Nanobody variants against the UPF0473 protein HMPREF9430_01662

The target is HMPREF9430_01662, a UPF0473 protein from Erysipelotrichia, and the sequence used here may be one domain of it. The binding site spans helices, strands and the loops between them, with hydrophobic side chains scattered among many acidic ones.

The target sequence is: MIENNTMMITDDAGNEHEVEILLTFENDDKTKKYVLFTDPNDEEGNVYAYSYNEDGSMDEVIDEEEWEMCQEVLGAFISEDDGE

The binder is a 123-residue nanobody, which starts as: EVQLVESGGGLVQPGGSLRLSCAASGFIFRIYSMSWVRQAPGKGLEWVATIRANSGNTDYVDSVQGRFTISRDNAKKSLYLQMNSLRAEDTAVYYCAREGIKLNGREDSGDKRGQGTLVTVSS

Here is the predicted structure of the unmutated complex.
């Protein structure tokens, strides 16, 4: 069973809203942390991948290598989670 | 293993109703947008309805608007199609479909379709 976790994010207009965290993880050498989440305001059904900065802020994952890692982690998570 | 199993099809008279169900397993159901598509005998696939994962918004092909209602129950990992005022042209195999997820807006090929359930509308 996945426990539902949420966090608040600020959109481009400055409005805060709640999103659902799917998982957080670290890269292989544990130097960087990531969050994958879904956004109830997103009608396209995207999953979002962001990385954490040292100051607690987050940046969208756009680097190809990082994105591919996030995709692999998401795929594994999706497959395992339905196994309850 | 991702599975989508449709049920609820059958023979019904024009003007009748049926409720289709789709049981999902092998993936996190709540994060996927889900659709019903159908294929009439000798025809190609036709999109029928979609329910979005995040917003819960629904959309329908014009020919079923007002007659069909798509819904989902994330706790039961189930998708539904309530079909009312059925017509002969609604006769088709109905498929439950999972739409692929994009990661940061980048396309993913995670689409999946079940085996279908036959709906026959005939007097």
């Amino acid at each position: 069973m996945i426990e539902n976790n949420t966090m608040m994010i600020t959109d481009d207009a400055g409005n805060e809203h709640e999103v659902e965290i799917l998982l957080t993880f670290e890269n292989d050498d544990k130097t960087k942390k990531y969050v994958l989440f879904t956004d109830p305001n997103d009608e396209e059904g995207n999953v979002y991948a962001y990385s954490y900065n040292e100051d607690g802020s987050m940046d969208e994952v756009i680097d190809e290598e990082e994105w591919e890692m996030c995709q692999e982690v998401l795929g594994a998570f999706i497959s395992e989670d339905d196994g309850e | 293993e991702v599975q989508l199993v449709e049920s609820g099809g059958g023979l019904v008279q024009p003007g009748g109703s049926l409720r289709l169900s789709c049981a999902a397993s092998g993936f996190i159901f709540r994060i996927y947008s889900m659709s019903w598509v159908r294929q009439a005998p000798g025809k190609g696939l036709e999109w029928v309805a979609t329910i979005r994962a995040n917003s819960g918004n629904t959309d329908y092909v014009d020919s079923v608007q007002g007659r069909f209602t798509i819904s989902r129950d994330n706790a039961k990992k189930s998708l539904y199609l309530q079909m009312n005022s059925l017509r002969a042209e609604d006769t088709a195999v109905y498929y439950c479909a999972r739409e692929g997820i994009k990661l940061n807006g980048r396309e993913d090929s995670g689409d999946k379709r079940g085996q279908g359930t036959l709906v026959t509308v005939s007097s």

All structures and outcomes here come from a structural model, so they are plausible predictions that no experiment has checked. Residues are numbered sequentially along each chain, not by an antibody scheme.

In the starting model, the nanobody's CDR1 loop lies against target Leu22, Thr38, Phe77 and Ile78, while CDR2 meets the target loop from Asp39 to Glu43. CDR3 pairs with the backbone of target Val47 and reaches the helix bearing Trp67. Each design below applies one or two swaps to the running best.

What happens with p.Ser109Ile, in CDR3? Predicted binding stays about the same. Serine has no stable partner, whereas the hydrophobic isoleucine reaches target Ile78, and binder Arg52 also gains contact with target Glu43. These additions bring no clear benefit, so the starting design remains the running best.

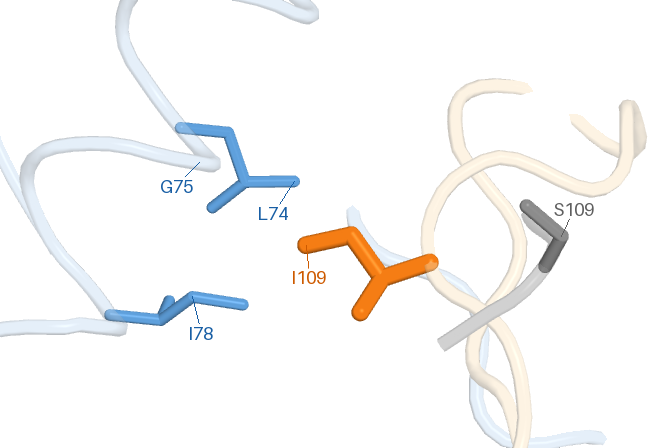
The p.Ser109Ile swap near target Leu74, Gly75 and Ile78, with the old binder laid onto the new pose, the old side chain gray, the new one orange and target residues blue. Only one of the repeated predictions is pictured each time, with dashes for its possible hydrogen bonds; the discussion ignores those that don't recur across predictions.

How does p.Gly26Lys fare in CDR1? It makes little difference to modelled binding and is not kept. The backbone hydrogen bond at this position moves from target Asp82 to Asp81, and binder Asn57 loses its hydrogen bond to target Glu43. Despite its acidic neighbours, the lysine forms no salt bridge.

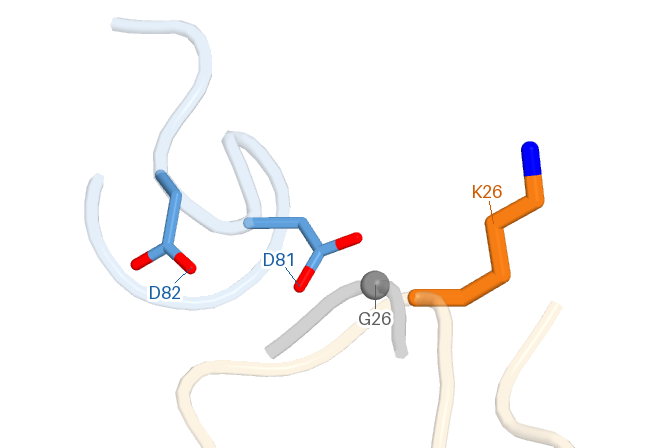
The p.Gly26Lys swap beside target Asp81 and Asp82.

What about p.Ile31Leu and p.Tyr32Phe together, also in CDR1? The pair is predicted to boost binding and becomes the running best. Binder Ile31 touches target Leu22, Thr38 and Ile78, while leucine keeps only Leu22. At position 32, either ring rests against target Ile78. Shedding a hydroxyl or moving a branch point may suit this hydrophobic patch, but the contacts do not explain the gain, and neither swap can be credited alone.

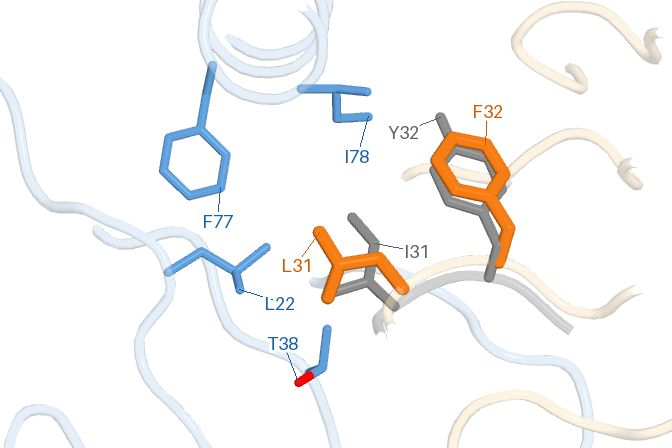
The p.Ile31Leu and p.Tyr32Phe swaps with target Leu22, Thr38, Phe77 and Ile78.

What does p.Asn104Leu do in CDR3? It is predicted to diminish binding sharply and is dropped. Binder Asn104 pairs its backbone with target Val47, lies against Ala49 and Glu60, and uses its side chain to hydrogen-bond to the backbones of Ala49 and Val61. Leucine is similar in size but has no amide to make those side-chain bonds, which may be why the model can no longer place the nanobody reliably.

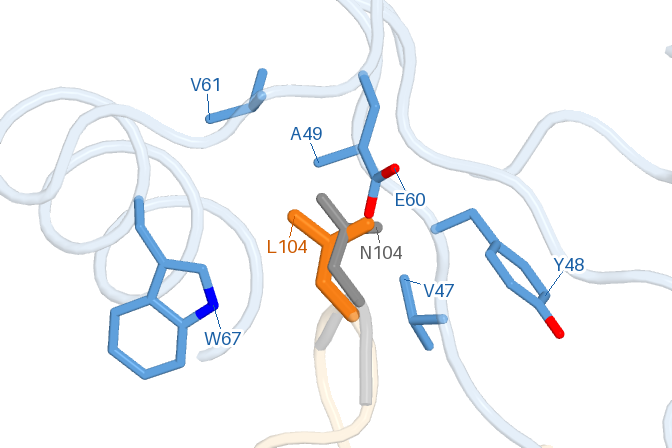
The p.Asn104Leu swap among target Val47, Ala49, Glu60 and Val61.

And if the neighbouring swaps p.Leu103Trp and p.Asn104Ile come together? Predicted binding falls far below the running best. Binder Leu103 normally nestles among target Val47, Ala49, Trp67, Cys70 and Gln71, with a backbone hydrogen bond to Trp67, but this design has no dependable binding arrangement. Tryptophan may crowd the pocket, and isoleucine lacks the amide of Asn104. Their effects cannot be separated, and neither is kept.

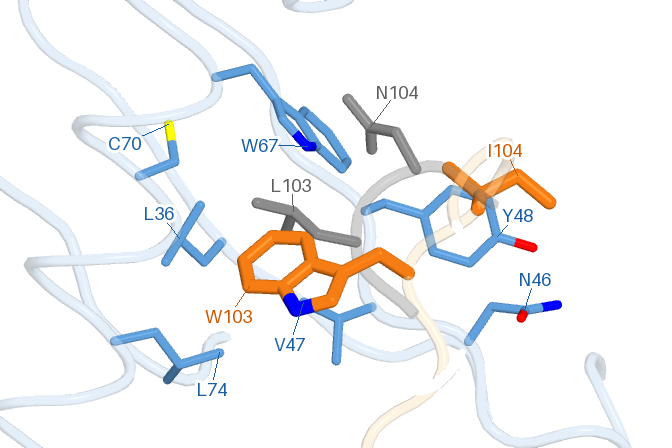
The p.Leu103Trp and p.Asn104Ile swaps near target Leu36, Val47, Trp67, Cys70 and Leu74.

Where does p.Arg106Phe, further along CDR3, leave the design? This swap is predicted to diminish binding, so arginine stays. Binder Arg106 forms a salt bridge with target Glu64, hydrogen-bonds to the backbone of Ile62 and leans on Trp67. Phenylalanine preserves only the Trp67 contact, suggesting that the charged, hydrogen-bonding tip matters at this acidic spot.

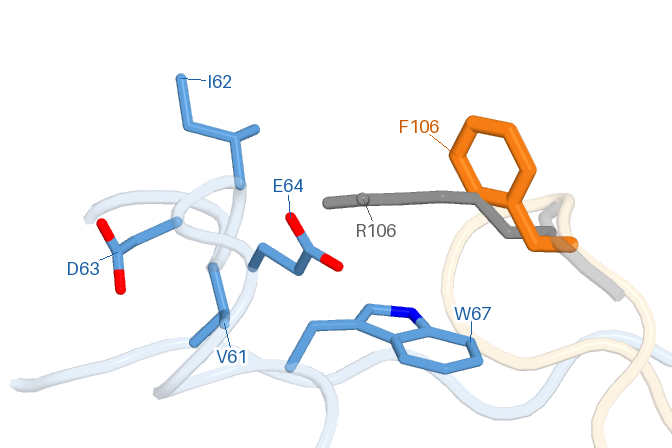
The p.Arg106Phe swap with target Ile62, Glu64 and Trp67.

What is the effect of p.Arg52His, in CDR2? Computed binding is essentially unchanged. Arginine only grazes target Glu43, while histidine sits against it and hydrogen-bonds to its backbone. The closer fit might be offset by giving up a positive charge near an acidic loop. The running best keeps Arg52.

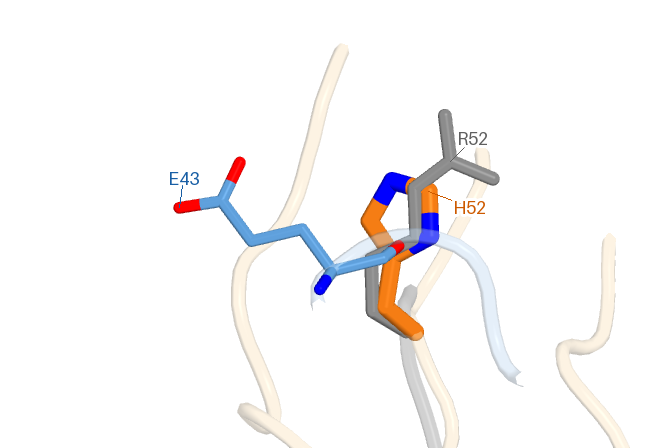
The p.Arg52His swap next to target Glu43.

How does the design respond to p.Leu31Gly, in CDR1? The swap is predicted to diminish binding greatly and is set aside. Leucine touches target Leu22, and with glycine the nanobody's placement becomes uncertain. Removing the side chain takes away hydrophobic surface and may loosen the loop, and either could account for the loss.

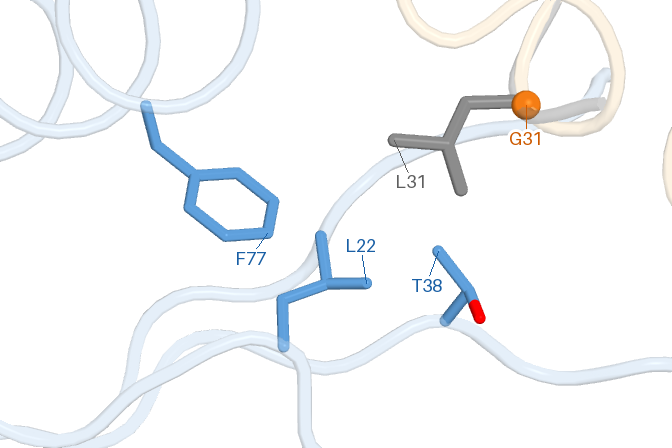
The p.Leu31Gly variant laid onto the earlier design's pose, with target Leu22, Thr38 and Phe77.

What does p.Ser109Ile do in the current running best? Here it is predicted to boost binding, and it is carried forward with Leu31 and Phe32. Isoleucine again reaches target Ile78, where serine makes no lasting contact. Binder Asp108 also settles against target Gln71, while binder Leu103 loses touch with target Ala49. The same swap is neutral in the starting design, so its value seems to depend on the CDR1 swaps, perhaps because both loops meet at target Ile78.

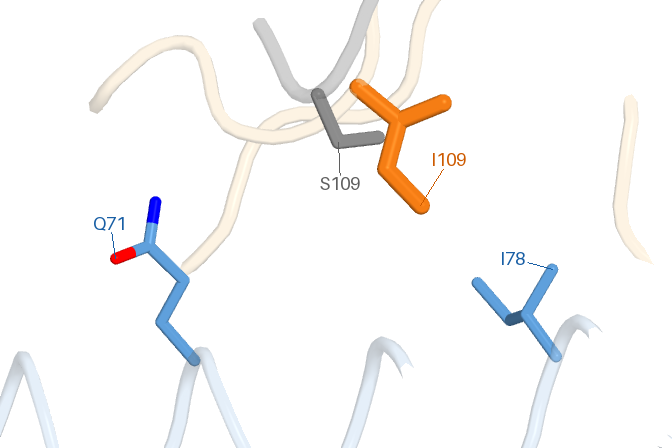
The p.Ser109Ile swap with target Gln71 and Ile78.

What comes of p.Gly105Lys, in CDR3? Predicted binding holds level, and the running best is unchanged. Glycine just brushes target Asn46, and lysine hydrogen-bonds to it through the backbone. Glycine makes that same kind of bond in the starting design, so the new side chain appears to add little.

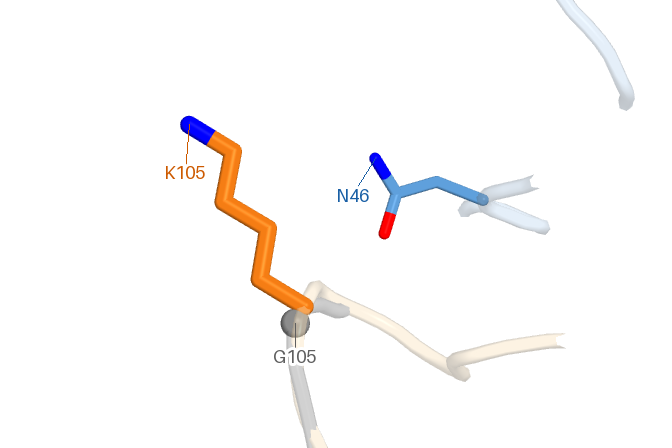
The p.Gly105Lys swap beside target Asn46.

How about p.Phe32Gln in CDR1 with p.Gly105Tyr in CDR3? Together they are predicted to diminish binding severely, and both are discarded. Before the swaps, binder Phe32 covers target Ile78 and binder Gly105 skims target Asn46. Afterwards, the model finds no convincing complex. Polar glutamine may suit the hydrophobic patch poorly, or tyrosine may be awkward in the loop, but neither is tested alone.

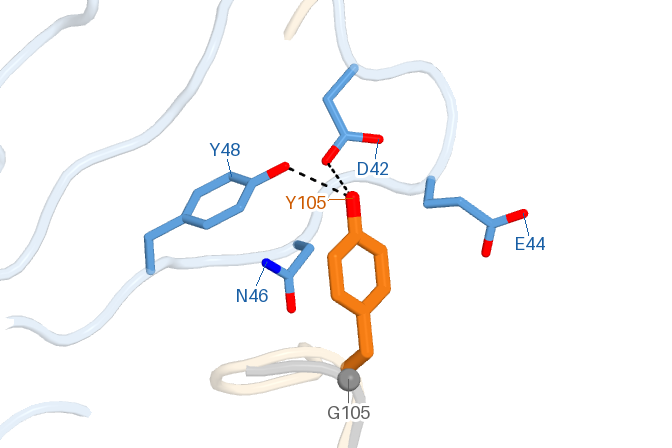
The p.Gly105Tyr swap near target Asp42, Glu44, Asn46 and Tyr48.

What if p.Asn104Phe puts an aromatic ring into CDR3? A large drop in binding is predicted, so asparagine stays. In the running best it touches target Tyr48, Ala49 and Glu60 and bonds to the backbones of Val47, Ala49 and Val61. With phenylalanine, no trustworthy pose emerges. Like leucine, the ring cannot hydrogen-bond as the amide does, which points again to a need for polarity here.

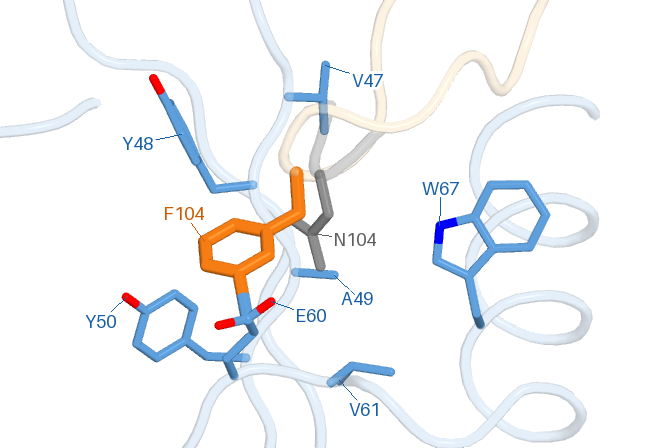
The p.Asn104Phe swap among target Val47, Tyr48, Ala49, Glu60 and Val61.

What follows from combining p.Asn54Phe in CDR2 with p.Asn104Leu in CDR3? This design is predicted to diminish binding heavily and is not kept. Binder Asn54 hydrogen-bonds to the backbones of target Asp39 and Asp42 and lies against Asp39 and Pro40. Both swaps thus remove an amide that holds target backbone, and the nanobody's position becomes unreliable. Since p.Asn104Leu is very damaging alone, this says little about position 54.

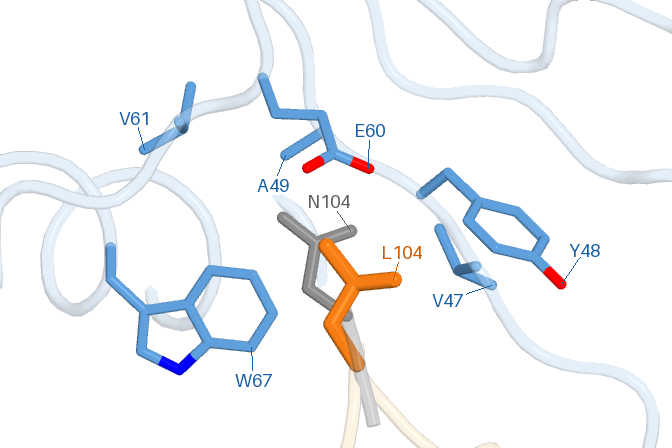
The p.Asn104Leu swap with target Val47, Ala49, Val61 and Trp67.

How does p.Leu103Phe play out in CDR3? Binding is predicted to diminish steeply, and leucine is retained. Phenylalanine keeps leucine's contacts with target Val47, Trp67, Cys70 and Gln71 and adds Leu36, Ala49 and Leu74. However, the backbone hydrogen bond to Trp67 disappears, binder Asn104 leaves target Glu60, and binder Ile109 leaves target Ile78. The larger ring may push the loop out of position even as it touches more of the target.

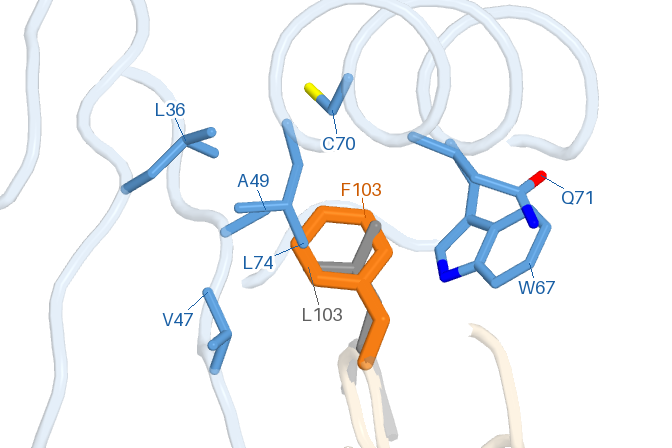
The p.Leu103Phe swap among target Leu36, Val47, Ala49, Trp67, Cys70, Gln71 and Leu74.

What happens when p.Asp108Gly removes a CDR3 side chain? It is predicted to boost binding greatly, making this the running best. Aspartate touches and hydrogen-bonds to target Gln71, and glycine bonds to the same residue through its backbone. Binder Ile109 shifts from target Ile78 to Leu74, and binder Asn104 loses contact with target Glu60. Removing a negative charge may ease repulsion from this acidic target, or glycine may let the loop settle more comfortably against the helix.

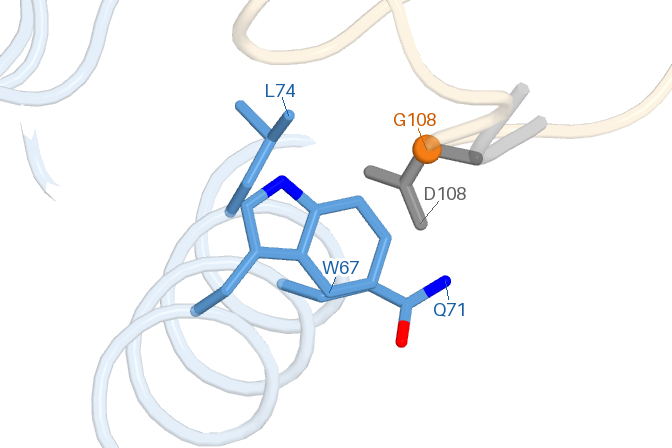
The p.Asp108Gly swap with target Trp67, Gln71 and Leu74.

What does p.Ile101Lys bring to CDR3? The swap is predicted to diminish binding and is left out. Isoleucine rests on target Val47, and lysine trades that contact for a hydrogen bond to the backbone of target Gly45. Binder Lys102 gains contact and a backbone hydrogen bond with target Asn46, and binder Ile109 regains target Ile78. These apparently do not make up for the lost hydrophobic cover on Val47.

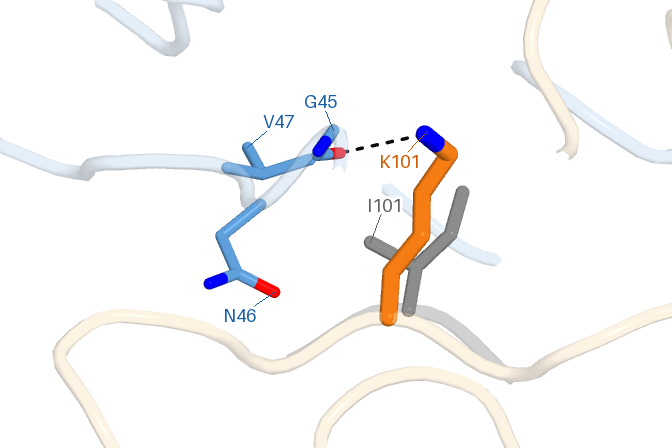
The p.Ile101Lys swap near target Gly45, Asn46 and Val47.

The best design overall carries p.Ile31Leu, p.Tyr32Phe, p.Asp108Gly and p.Ser109Ile. Together they are predicted to boost binding far above the start, with a confidently modelled interface.

Its sequence is: EVQLVESGGGLVQPGGSLRLSCAASGFIFRLFSMSWVRQAPGKGLEWVATIRANSGNTDYVDSVQGRFTISRDNAKKSLYLQMNSLRAEDTAVYYCAREGIKLNGREGIGDKRGQGTLVTVSS

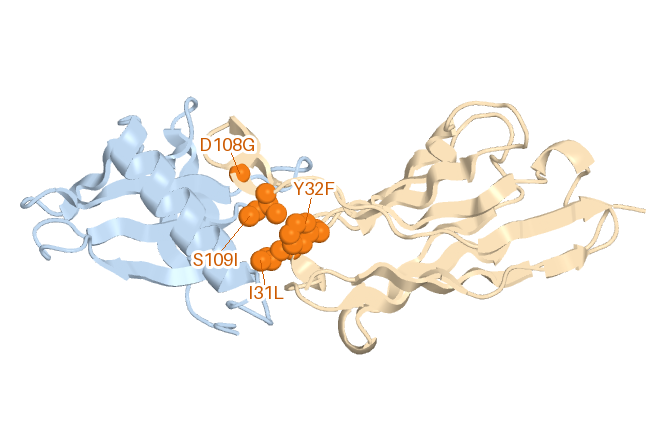
The whole final complex, with the target pale blue, the binder pale orange and side chains that differ from the start as orange spheres.

The predictions favor a CDR3 that pairs its backbone with target Val47 and places well-matched side chains around it. That means hydrophobic isoleucine at binder position 101, leucine at 103 beside target Trp67 and Cys70, asparagine at 104 for the backbones of target Ala49 and Val61, and arginine at 106 for target Glu64. They also favor glycine over aspartate at 108 and, with the CDR1 swaps present, isoleucine at 109.

In CDR1, the model prefers binder Leu31 and Phe32 as a pair, covering target Leu22 and Ile78. Binder Ile28 against target Phe77 and Ile78, binder Asn54 on the acidic loop, and salt bridges from binder Arg30 and Lys77 to target Glu20 and Glu80 complete the interface, though none is tested alone.

Extra positive charge at binder position 26 or 105 brings no predicted benefit. The swaps the predictions count against are an aromatic ring at 103 or 106, a hydrophobic side chain at 104, lysine at 101 and glycine at 31.